# A nanobody against a Bdellovibrio DUF2917 protein

The target was a DUF2917 domain-containing protein from Bdellovibrio, possibly just one domain of it. All structures and outcomes here were computed, not measured, and real binding may differ.

Target sequence: MRKTDHFQLLKGEIYTQSKQDVGITCLTGNLWITQPGVGEDIVLSPGQYYWAEKSHGKLVLQALCDSSLQVSGCKAPGANYQMCTVISSRSGTA

Starting nanobody, numbered sequentially rather than by an antibody scheme: EVQLVESGGGVVQPGGSLRLSCVASRIIVEDEIMAWYRQTPGNQRDWLATITEDGGTYYADSVKGRFTVSRDNAKNTVYLQMNSLRPEDTALYYCRDVRLDYWGQGTLVTVSS

Predicted complex (target, then binder):
Amino acid sequence: MRKTDHFQLLKGEIYTQSKQDVGITCLTGNLWITQPGVGEDIVLSPGQYYWAEKSHGKLVLQALCDSSLQVSGCKAPGANYQMCTVISSRSGTA
Amino acid sequence: EVQLVESGGGVVQPGGSLRLSCVASRIIVEDEIMAWYRQTPGNQRDWLATITEDGGTYYADSVKGRFTVSRDNAKNTVYLQMNSLRPEDTALYYCRDVRLDYWGQGTLVTVSS
Repeated sequence: MRKTDHFQLLKGEIYTQSKQDVGITCLTGNLWITQPGVGEDIVLSPGQYYWAEKSHGKLVLQALCDSSLQVSGCKAPGANYQMCTVISSRSGTA
Repeated sequence: EVQLVESGGGVVQPGGSLRLSCVASRIIVEDEIMAWYRQTPGNQRDWLATITEDGGTYYADSVKGRFTVSRDNAKNTVYLQMNSLRPEDTALYYCRDVRLDYWGQGTLVTVSS
């Protein structure tokens, strides 16, 4: 089932988000994540999750190999999943 | 259903230029992450360039400085300007809406003398 919050990136491909907080879940492959306000780069393996706060600057995500990911508008622990699944990165979360 | 239609491919000499267009229907390209790819026979597709909803642009190393991705939101169209073309740029070029995983059918670019 194809949803607007689940997609693939080819090796080297860039995804960005600068307009809202988002959760990133790596489903397959490996994702390299940076934000200017975060002092360390983050590499996600399958099953790992990163909550990107808009206040830390533009999220830049690069696929280190062919990868897939899910993007969610809600922080994973304690989030209301029904409200989170309505918030798609397409137009307006993990 | 989303449709992406590429055009502008053709035959050019080395050093020449082409501009590819990708006209979208049933999505608003301004709100999407749009990207260009190419594929040669017997090989996997290669990512080339991405334009994000905030207007940011990103390029594969193989095309930096020669290719430019842009969009015209009023025409709901994404462009790939290709300059200083080389024989190794010969390929089928695809436009994609990255998050929705919709692909166009491709437009052929041939660079030969």

The nanobody lay against target strands near the N-terminus. Its framework residues Tyr37 and Trp47 covered target Leu10 and Gly12 through Ile14, while Ile33 in CDR1 met Tyr15. In CDR2, Thr52 and Tyr58 rested on target Thr16, and Asp54 paired with Lys58. In CDR3, Arg96 engaged target Gln8 and Glu13, Val98 and Arg99 lay against Phe7, and Leu100 reached Thr4. This was the first working design; all mutations below were in the nanobody.

## Design 1

Tyrosines in place of Ile33 and Asp54 were predicted to leave the nanobody much less able to bind. Ile33 had packed against target Tyr15, and Asp54 had formed a salt bridge with Lys58, which neutral tyrosine cannot do. No reliable pose emerged, so either change could have been responsible.

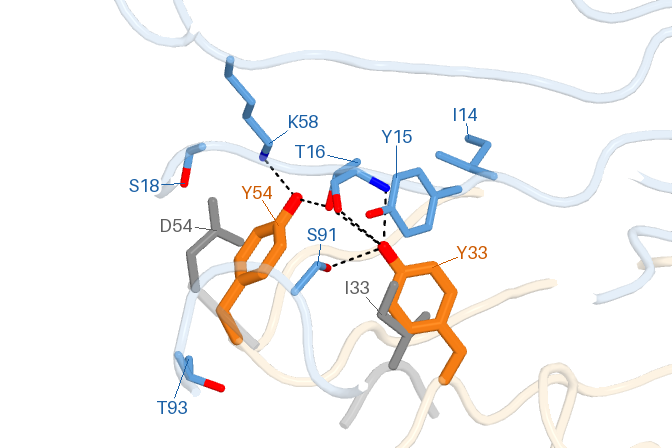
Tyrosines in place of Ile33 and Asp54 near target Tyr15 and Lys58, with old side chains gray, new ones orange and target residues blue. Here and below, any dashes link polar atoms that lie close in one sampled model; the text follows the consensus of the predictions, so the two can differ.

## Design 2

Glutamates in place of Arg96 and Arg99 sent predicted affinity sharply down. Arg96 had bridged to target Glu13 and hydrogen-bonded to the Gln8 backbone; Arg99 had lain against Phe7 and Tyr15. The variant could not be placed confidently, plausibly because position 96 now offered an acid to an acid.

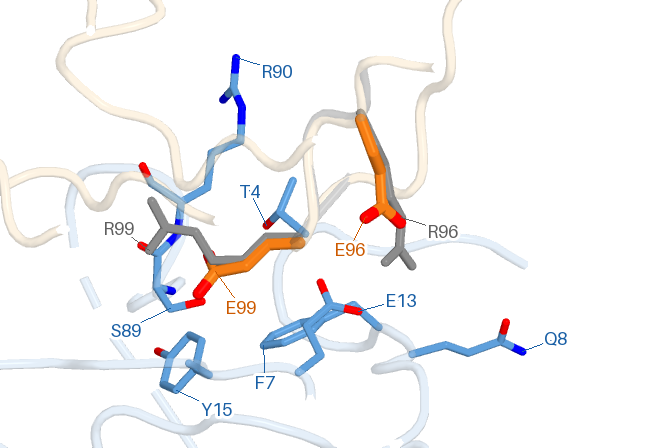
Glutamates in place of Arg96 and Arg99, overlaid on the earlier pose near target Phe7, Glu13 and Tyr15.

## Design 3

Valine in place of Gly56, with glutamate in place of Val98, was a large step backward in predicted binding. Gly56 had only grazed target Lys58, whereas Val98 had packed against Phe7. Putting a charge beside that ring may have been costly, but the pose was too uncertain to tell.

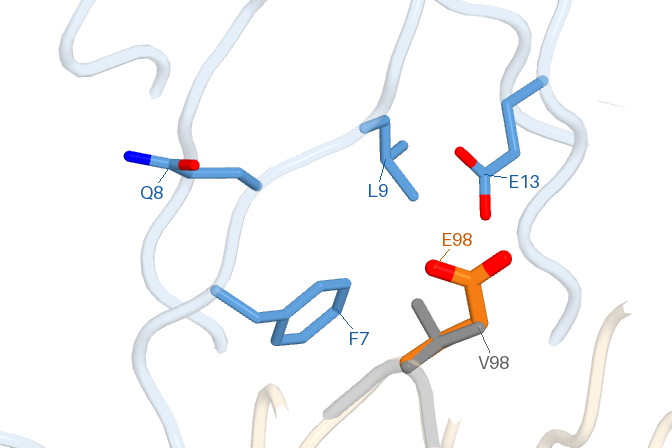
Glutamate in place of Val98, overlaid on the earlier pose near target Phe7 and Glu13.

## Design 4

With glutamate in place of Gly56 and valine in place of Leu100, the nanobody was expected to gain considerable affinity. Glu56 formed a salt bridge with target Lys58, and Val100 met Met1 where leucine had met Thr4. The pose shifted, bringing nanobody Val2 against Met1 and Arg99 close to the like-charged target Lys3. The new bridge plausibly helped, though neither mutation was tested alone. This became the working design.

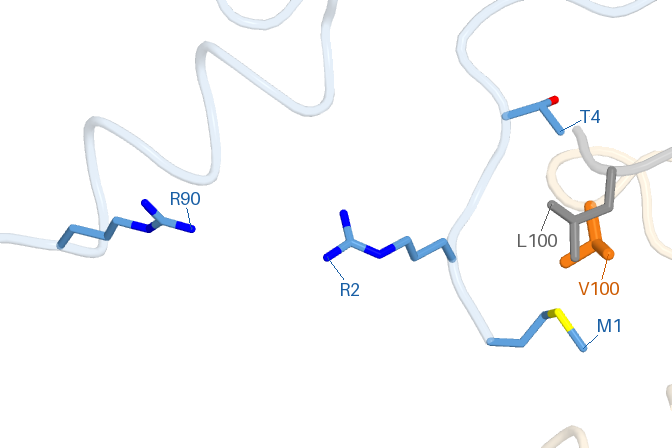
Valine in place of Leu100, with target Met1, Arg2 and Thr4.

## Design 5

After tyrosine went in place of Glu53 and glutamate in place of Arg99, the nanobody was predicted to bind more tightly. Glu53 had hardly reached target Lys19; Tyr53 packed against it and hydrogen-bonded to Gln17 and the Thr16 backbone. Glu99 lay against Phe7 and hydrogen-bonded to Tyr15, and the likely repulsion from Lys3 was gone. Although backbone bonds to Thr4 and the Val2 contact were lost, both mutations were carried forward.

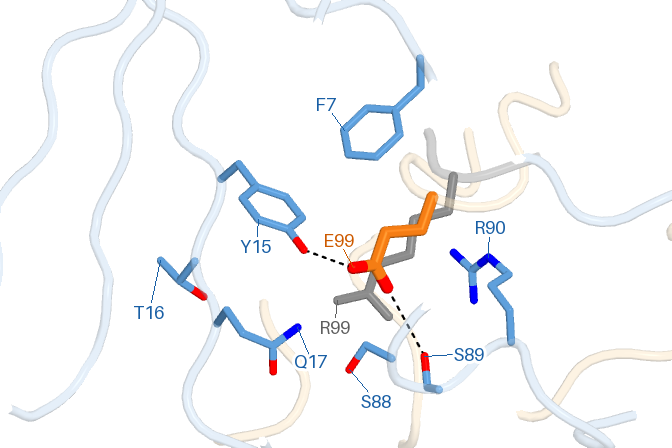
Glutamate in place of Arg99, with target Phe7 and Tyr15.

## Design 6

Glutamine in place of Glu56 and aspartate in place of Arg96 were thought to weaken binding greatly. Together they removed the charges that had paired with target Lys58 and Glu13, and no dependable pose remained. Aspartate might also have repelled Glu13.

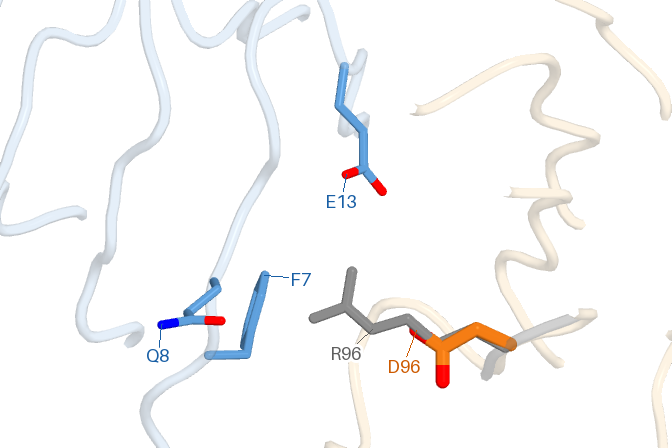
Aspartate in place of Arg96, overlaid on the earlier pose near target Gln8 and Glu13.

## Design 7

Asparagine in place of Val98 and glycine in place of Asp101 lowered predicted affinity. Both original residues had packed against target Phe7. Asn98 hydrogen-bonded to Glu13 instead, and Gly101 made no lasting contact. New packing of Ile33 on target Thr16 and Val100 on Met1 apparently did not compensate for uncovering the ring.

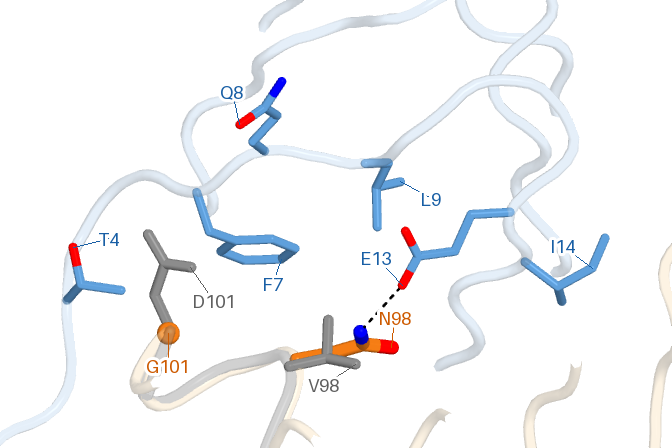
Asparagine in place of Val98 and glycine in place of Asp101, with target Phe7 and Glu13.

## Design 8

In modelled binding, leucine in place of Tyr58 with tyrosine in place of Val100 fell far behind the working design. Tyr58 had packed against target Ile14 and Thr16, while Val100 had only brushed Thr4. No trustworthy pose was found. Losing the broad ring at 58 was a plausible cause, though crowding at 100 was also possible.

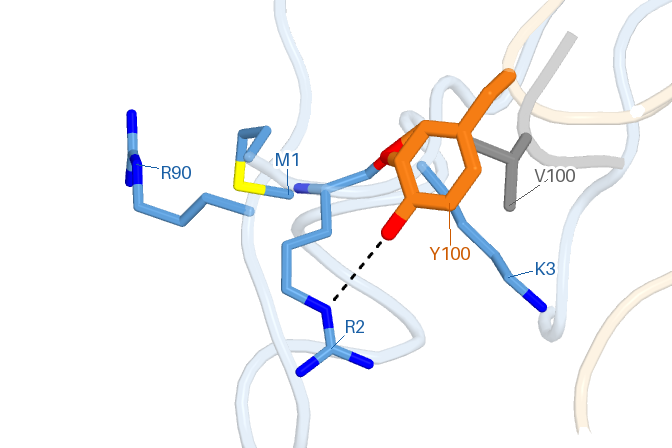
Tyrosine in place of Val100, with target Met1, Arg2 and Lys3.

## Design 9

With arginine in place of Ile28 and serine in place of Arg96, the nanobody was expected to lose much of its affinity. Ile28 had made no regular contact, but serine was too short and uncharged to reproduce the arginine's hold on target Gln8 and Glu13. The pose again became uncertain, suggesting that merely avoiding an acid at 96 was not enough.

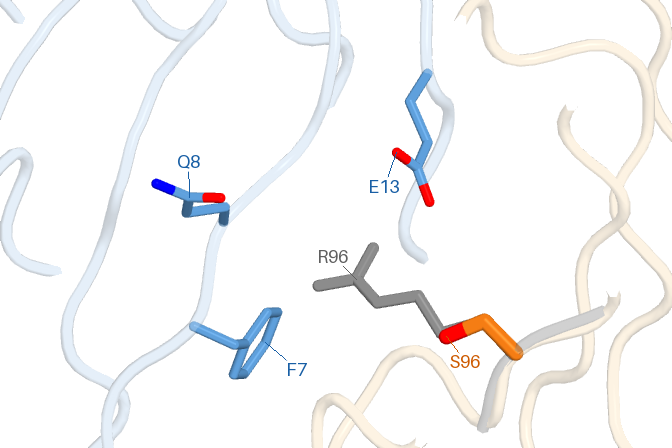
Serine in place of Arg96, overlaid on the earlier pose near target Gln8 and Glu13.

## Design 10

After glycine went in place of Ala35 and phenylalanine in place of Tyr102, predicted binding was about as before. Glycine gave up only a marginal contact with target Glu13, and neither ring at 102 touched the target consistently. The working design stayed unchanged.

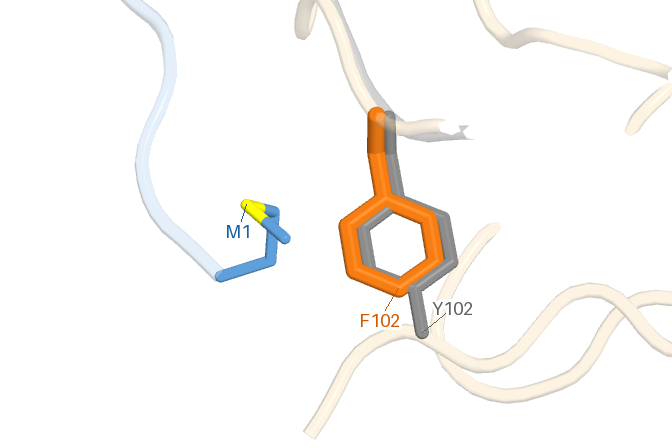
Phenylalanine in place of Tyr102, with target Met1.

## Design 11

Leucine in place of Ile27 and asparagine in place of Thr50 were predicted to leave the nanobody far less able to bind. Position 27 stayed clear of the target. Thr50 had skimmed target Glu13 and Ile14, whereas Asn50 packed against Ile14 and hydrogen-bonded to its backbone. These contacts did not explain the loss.

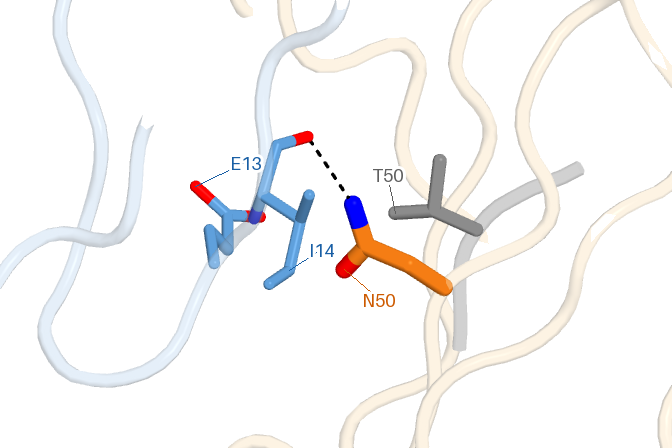
Asparagine in place of Thr50, with target Glu13 and Ile14.

## Design 12

Histidine in place of Glu32 and phenylalanine in place of Arg96 brought a steep fall in computed affinity. Glu32 had no stable contact in the working design. Phenylalanine kept bulk at 96 but could neither pair with target Glu13 nor donate a hydrogen bond to Gln8. The lack of a settled pose fitted a need for arginine's chemistry as well as its size.

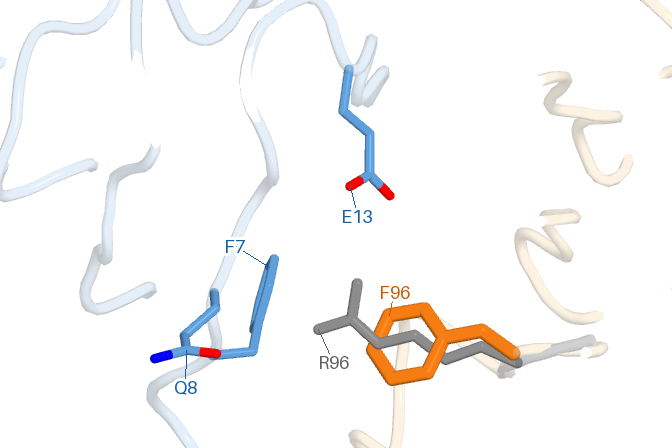
Phenylalanine in place of Arg96, overlaid on the earlier pose near target Gln8 and Glu13.

## Design 13

Proline in place of Ile27, with arginine in place of Glu99, was a major setback for predicted binding. The pose moved: position 99 left target Phe7 and Tyr15 for Tyr49, Ser72 and Cys74, while nanobody Thr52 and Tyr53 lost contacts with Thr16, Gln17 and Lys19. The restored positive charge may have contributed, but proline could also have distorted CDR1 without touching the target.

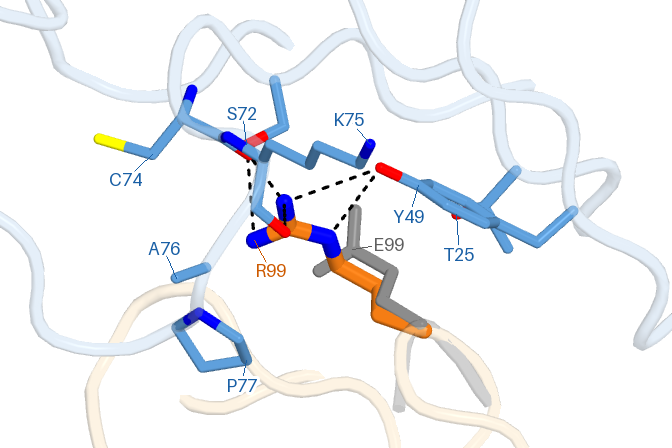
Arginine in place of Glu99 near target Tyr49, Ser72 and Cys74, with the previous nanobody overlaid on the new pose.

## Design 14

With serine in place of Thr52 and tyrosine in place of Val100, the nanobody was expected to keep roughly the same affinity. Serine loosened the contact with target Thr16, while Tyr100 spread across Met1, Arg2 and Lys3. Neither was retained. Tyrosine could evidently fit at 100, making the loss of nanobody Tyr58 the likelier problem in design 8.

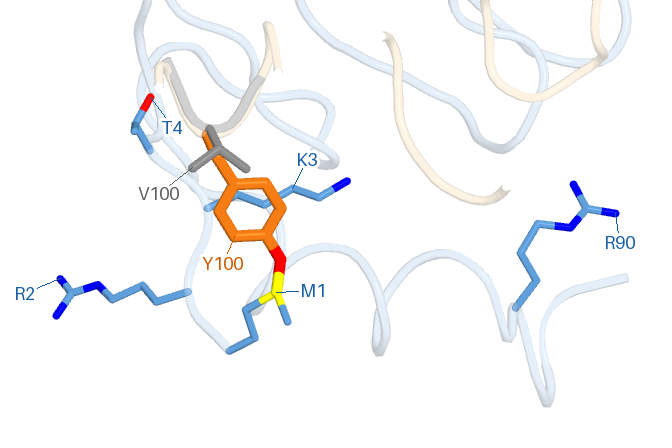
Tyrosine in place of Val100, with target Met1 through Thr4.

## Design 15

After alanine went in place of Thr52 and glutamine in place of Tyr102, predicted binding tightened. Ala52 only brushed target Thr16, where threonine had packed, and Gln102 made a faint new contact with Met1. Nanobody Tyr53 traded its hydrogen bond to Gln17 for packing. These small changes offered no clear explanation, but this became the working design.

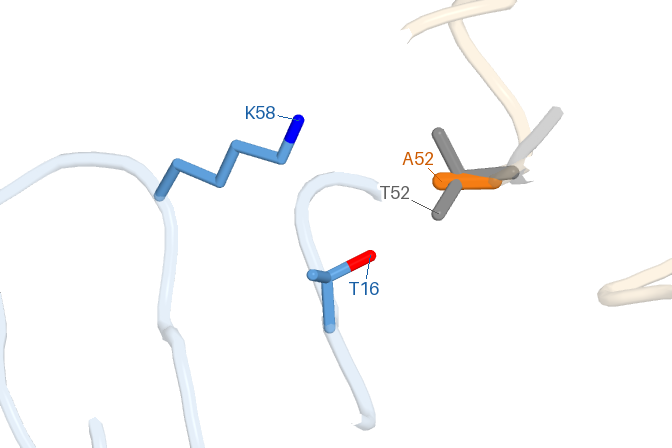
Alanine in place of Thr52, with target Thr16 and Lys58.

## Design 16

Glycine in place of Tyr53 and isoleucine in place of Val98 were thought to weaken binding. Ile98 kept target Phe7 and also reached Leu9 and Glu13, but Gly53 gave up the packing against Gln17 and Lys19. Losing the ring seemed the likelier cause, although isoleucine's effect was not isolated.

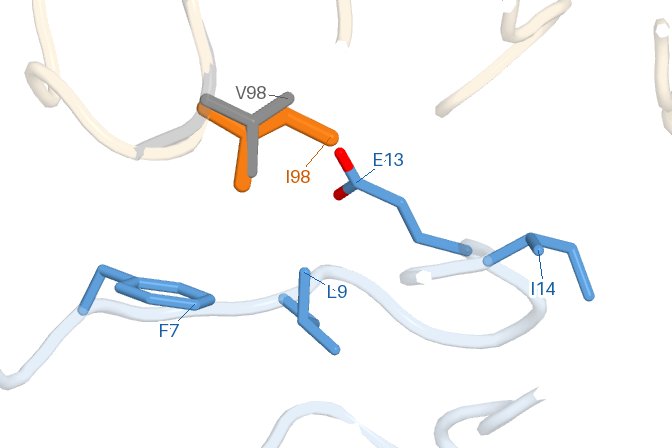
Isoleucine in place of Val98, with target Phe7, Leu9 and Glu13.

## Design 17

Phenylalanine in place of Ile33 and aspartate in place of Glu99 reduced predicted affinity. In the working design, Glu99 had a salt bridge with target Lys3; the shorter aspartate kept it but lost Tyr15. Phe33 extended from Tyr15 onto Ile14 and Thr16, while nanobody Tyr53 left Gln17 and Lys19 for Tyr15. Either the shorter reach or the added bulk could have been responsible.

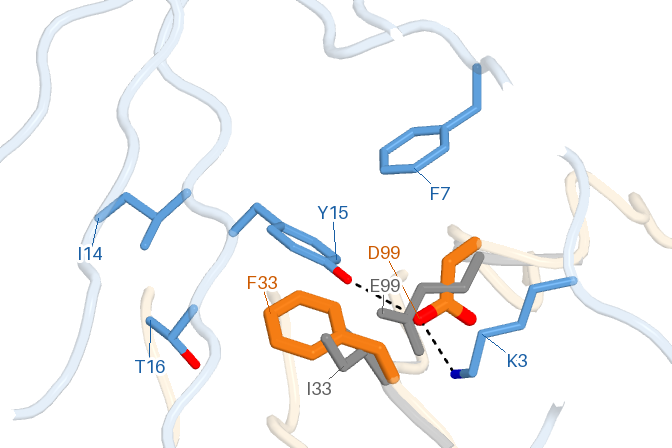
Phenylalanine in place of Ile33 and aspartate in place of Glu99 near target Lys3, Phe7 and Tyr15, with the previous nanobody overlaid on the new pose.

## What the predictions favored

Design 15 was the best overall, with a confidently modelled interface and far stronger predicted binding than the start. It carried Ala52, Tyr53, Glu56, Glu99, Val100 and Gln102.

Final sequence: EVQLVESGGGVVQPGGSLRLSCVASRIIVEDEIMAWYRQTPGNQRDWLATIAYDGETYYADSVKGRFTVSRDNAKNTVYLQMNSLRPEDTALYYCRDVEVDQWGQGTLVTVSS

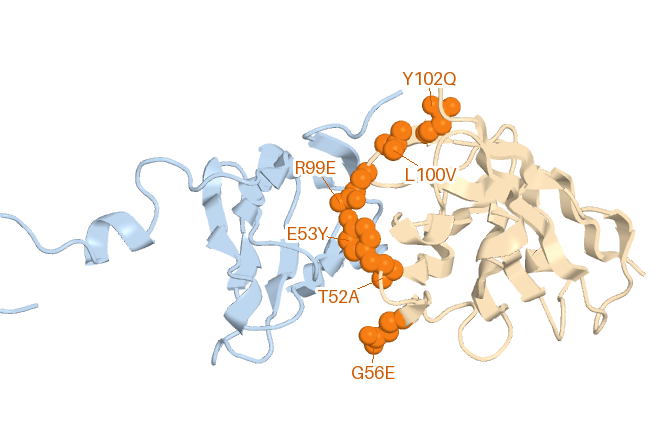
The final complex, with the target pale blue, the nanobody pale orange and side chains that differ from the start as orange spheres.

The predictions favored charges matched to their local partners. Arginine at nanobody position 96 suited target Glu13, and every design replacing it lost a reliable pose. Acids suited the target's lysines: in the final complex, Glu32 and Glu99 paired with Lys3, and Asp54 with Lys58. Glu56 arrived with a large predicted gain, though its own bridge was not among the final contacts.

They also favored aromatic and aliphatic cover along the strands. Framework Tyr37 and Trp47, never varied, lay over target Leu10 and Gly12 through Ile14. Tyr58 covered Ile14 and Thr16, Tyr53 met Gln17 and Lys19, Ile33 met Tyr15, and Val98 met Phe7. Positions 35, 52, 100 and 102 appeared more tolerant.

Because mutations came in pairs, the warnings remained inferences. The predictions argued against replacing Arg96, removing the rings at 53 or 58, putting polar residues at 98, enlarging Ile33, and shortening or reversing the acid at 99. Ile27 and Thr50 also seemed best left alone, and extra contacts by themselves did not ensure better predicted binding.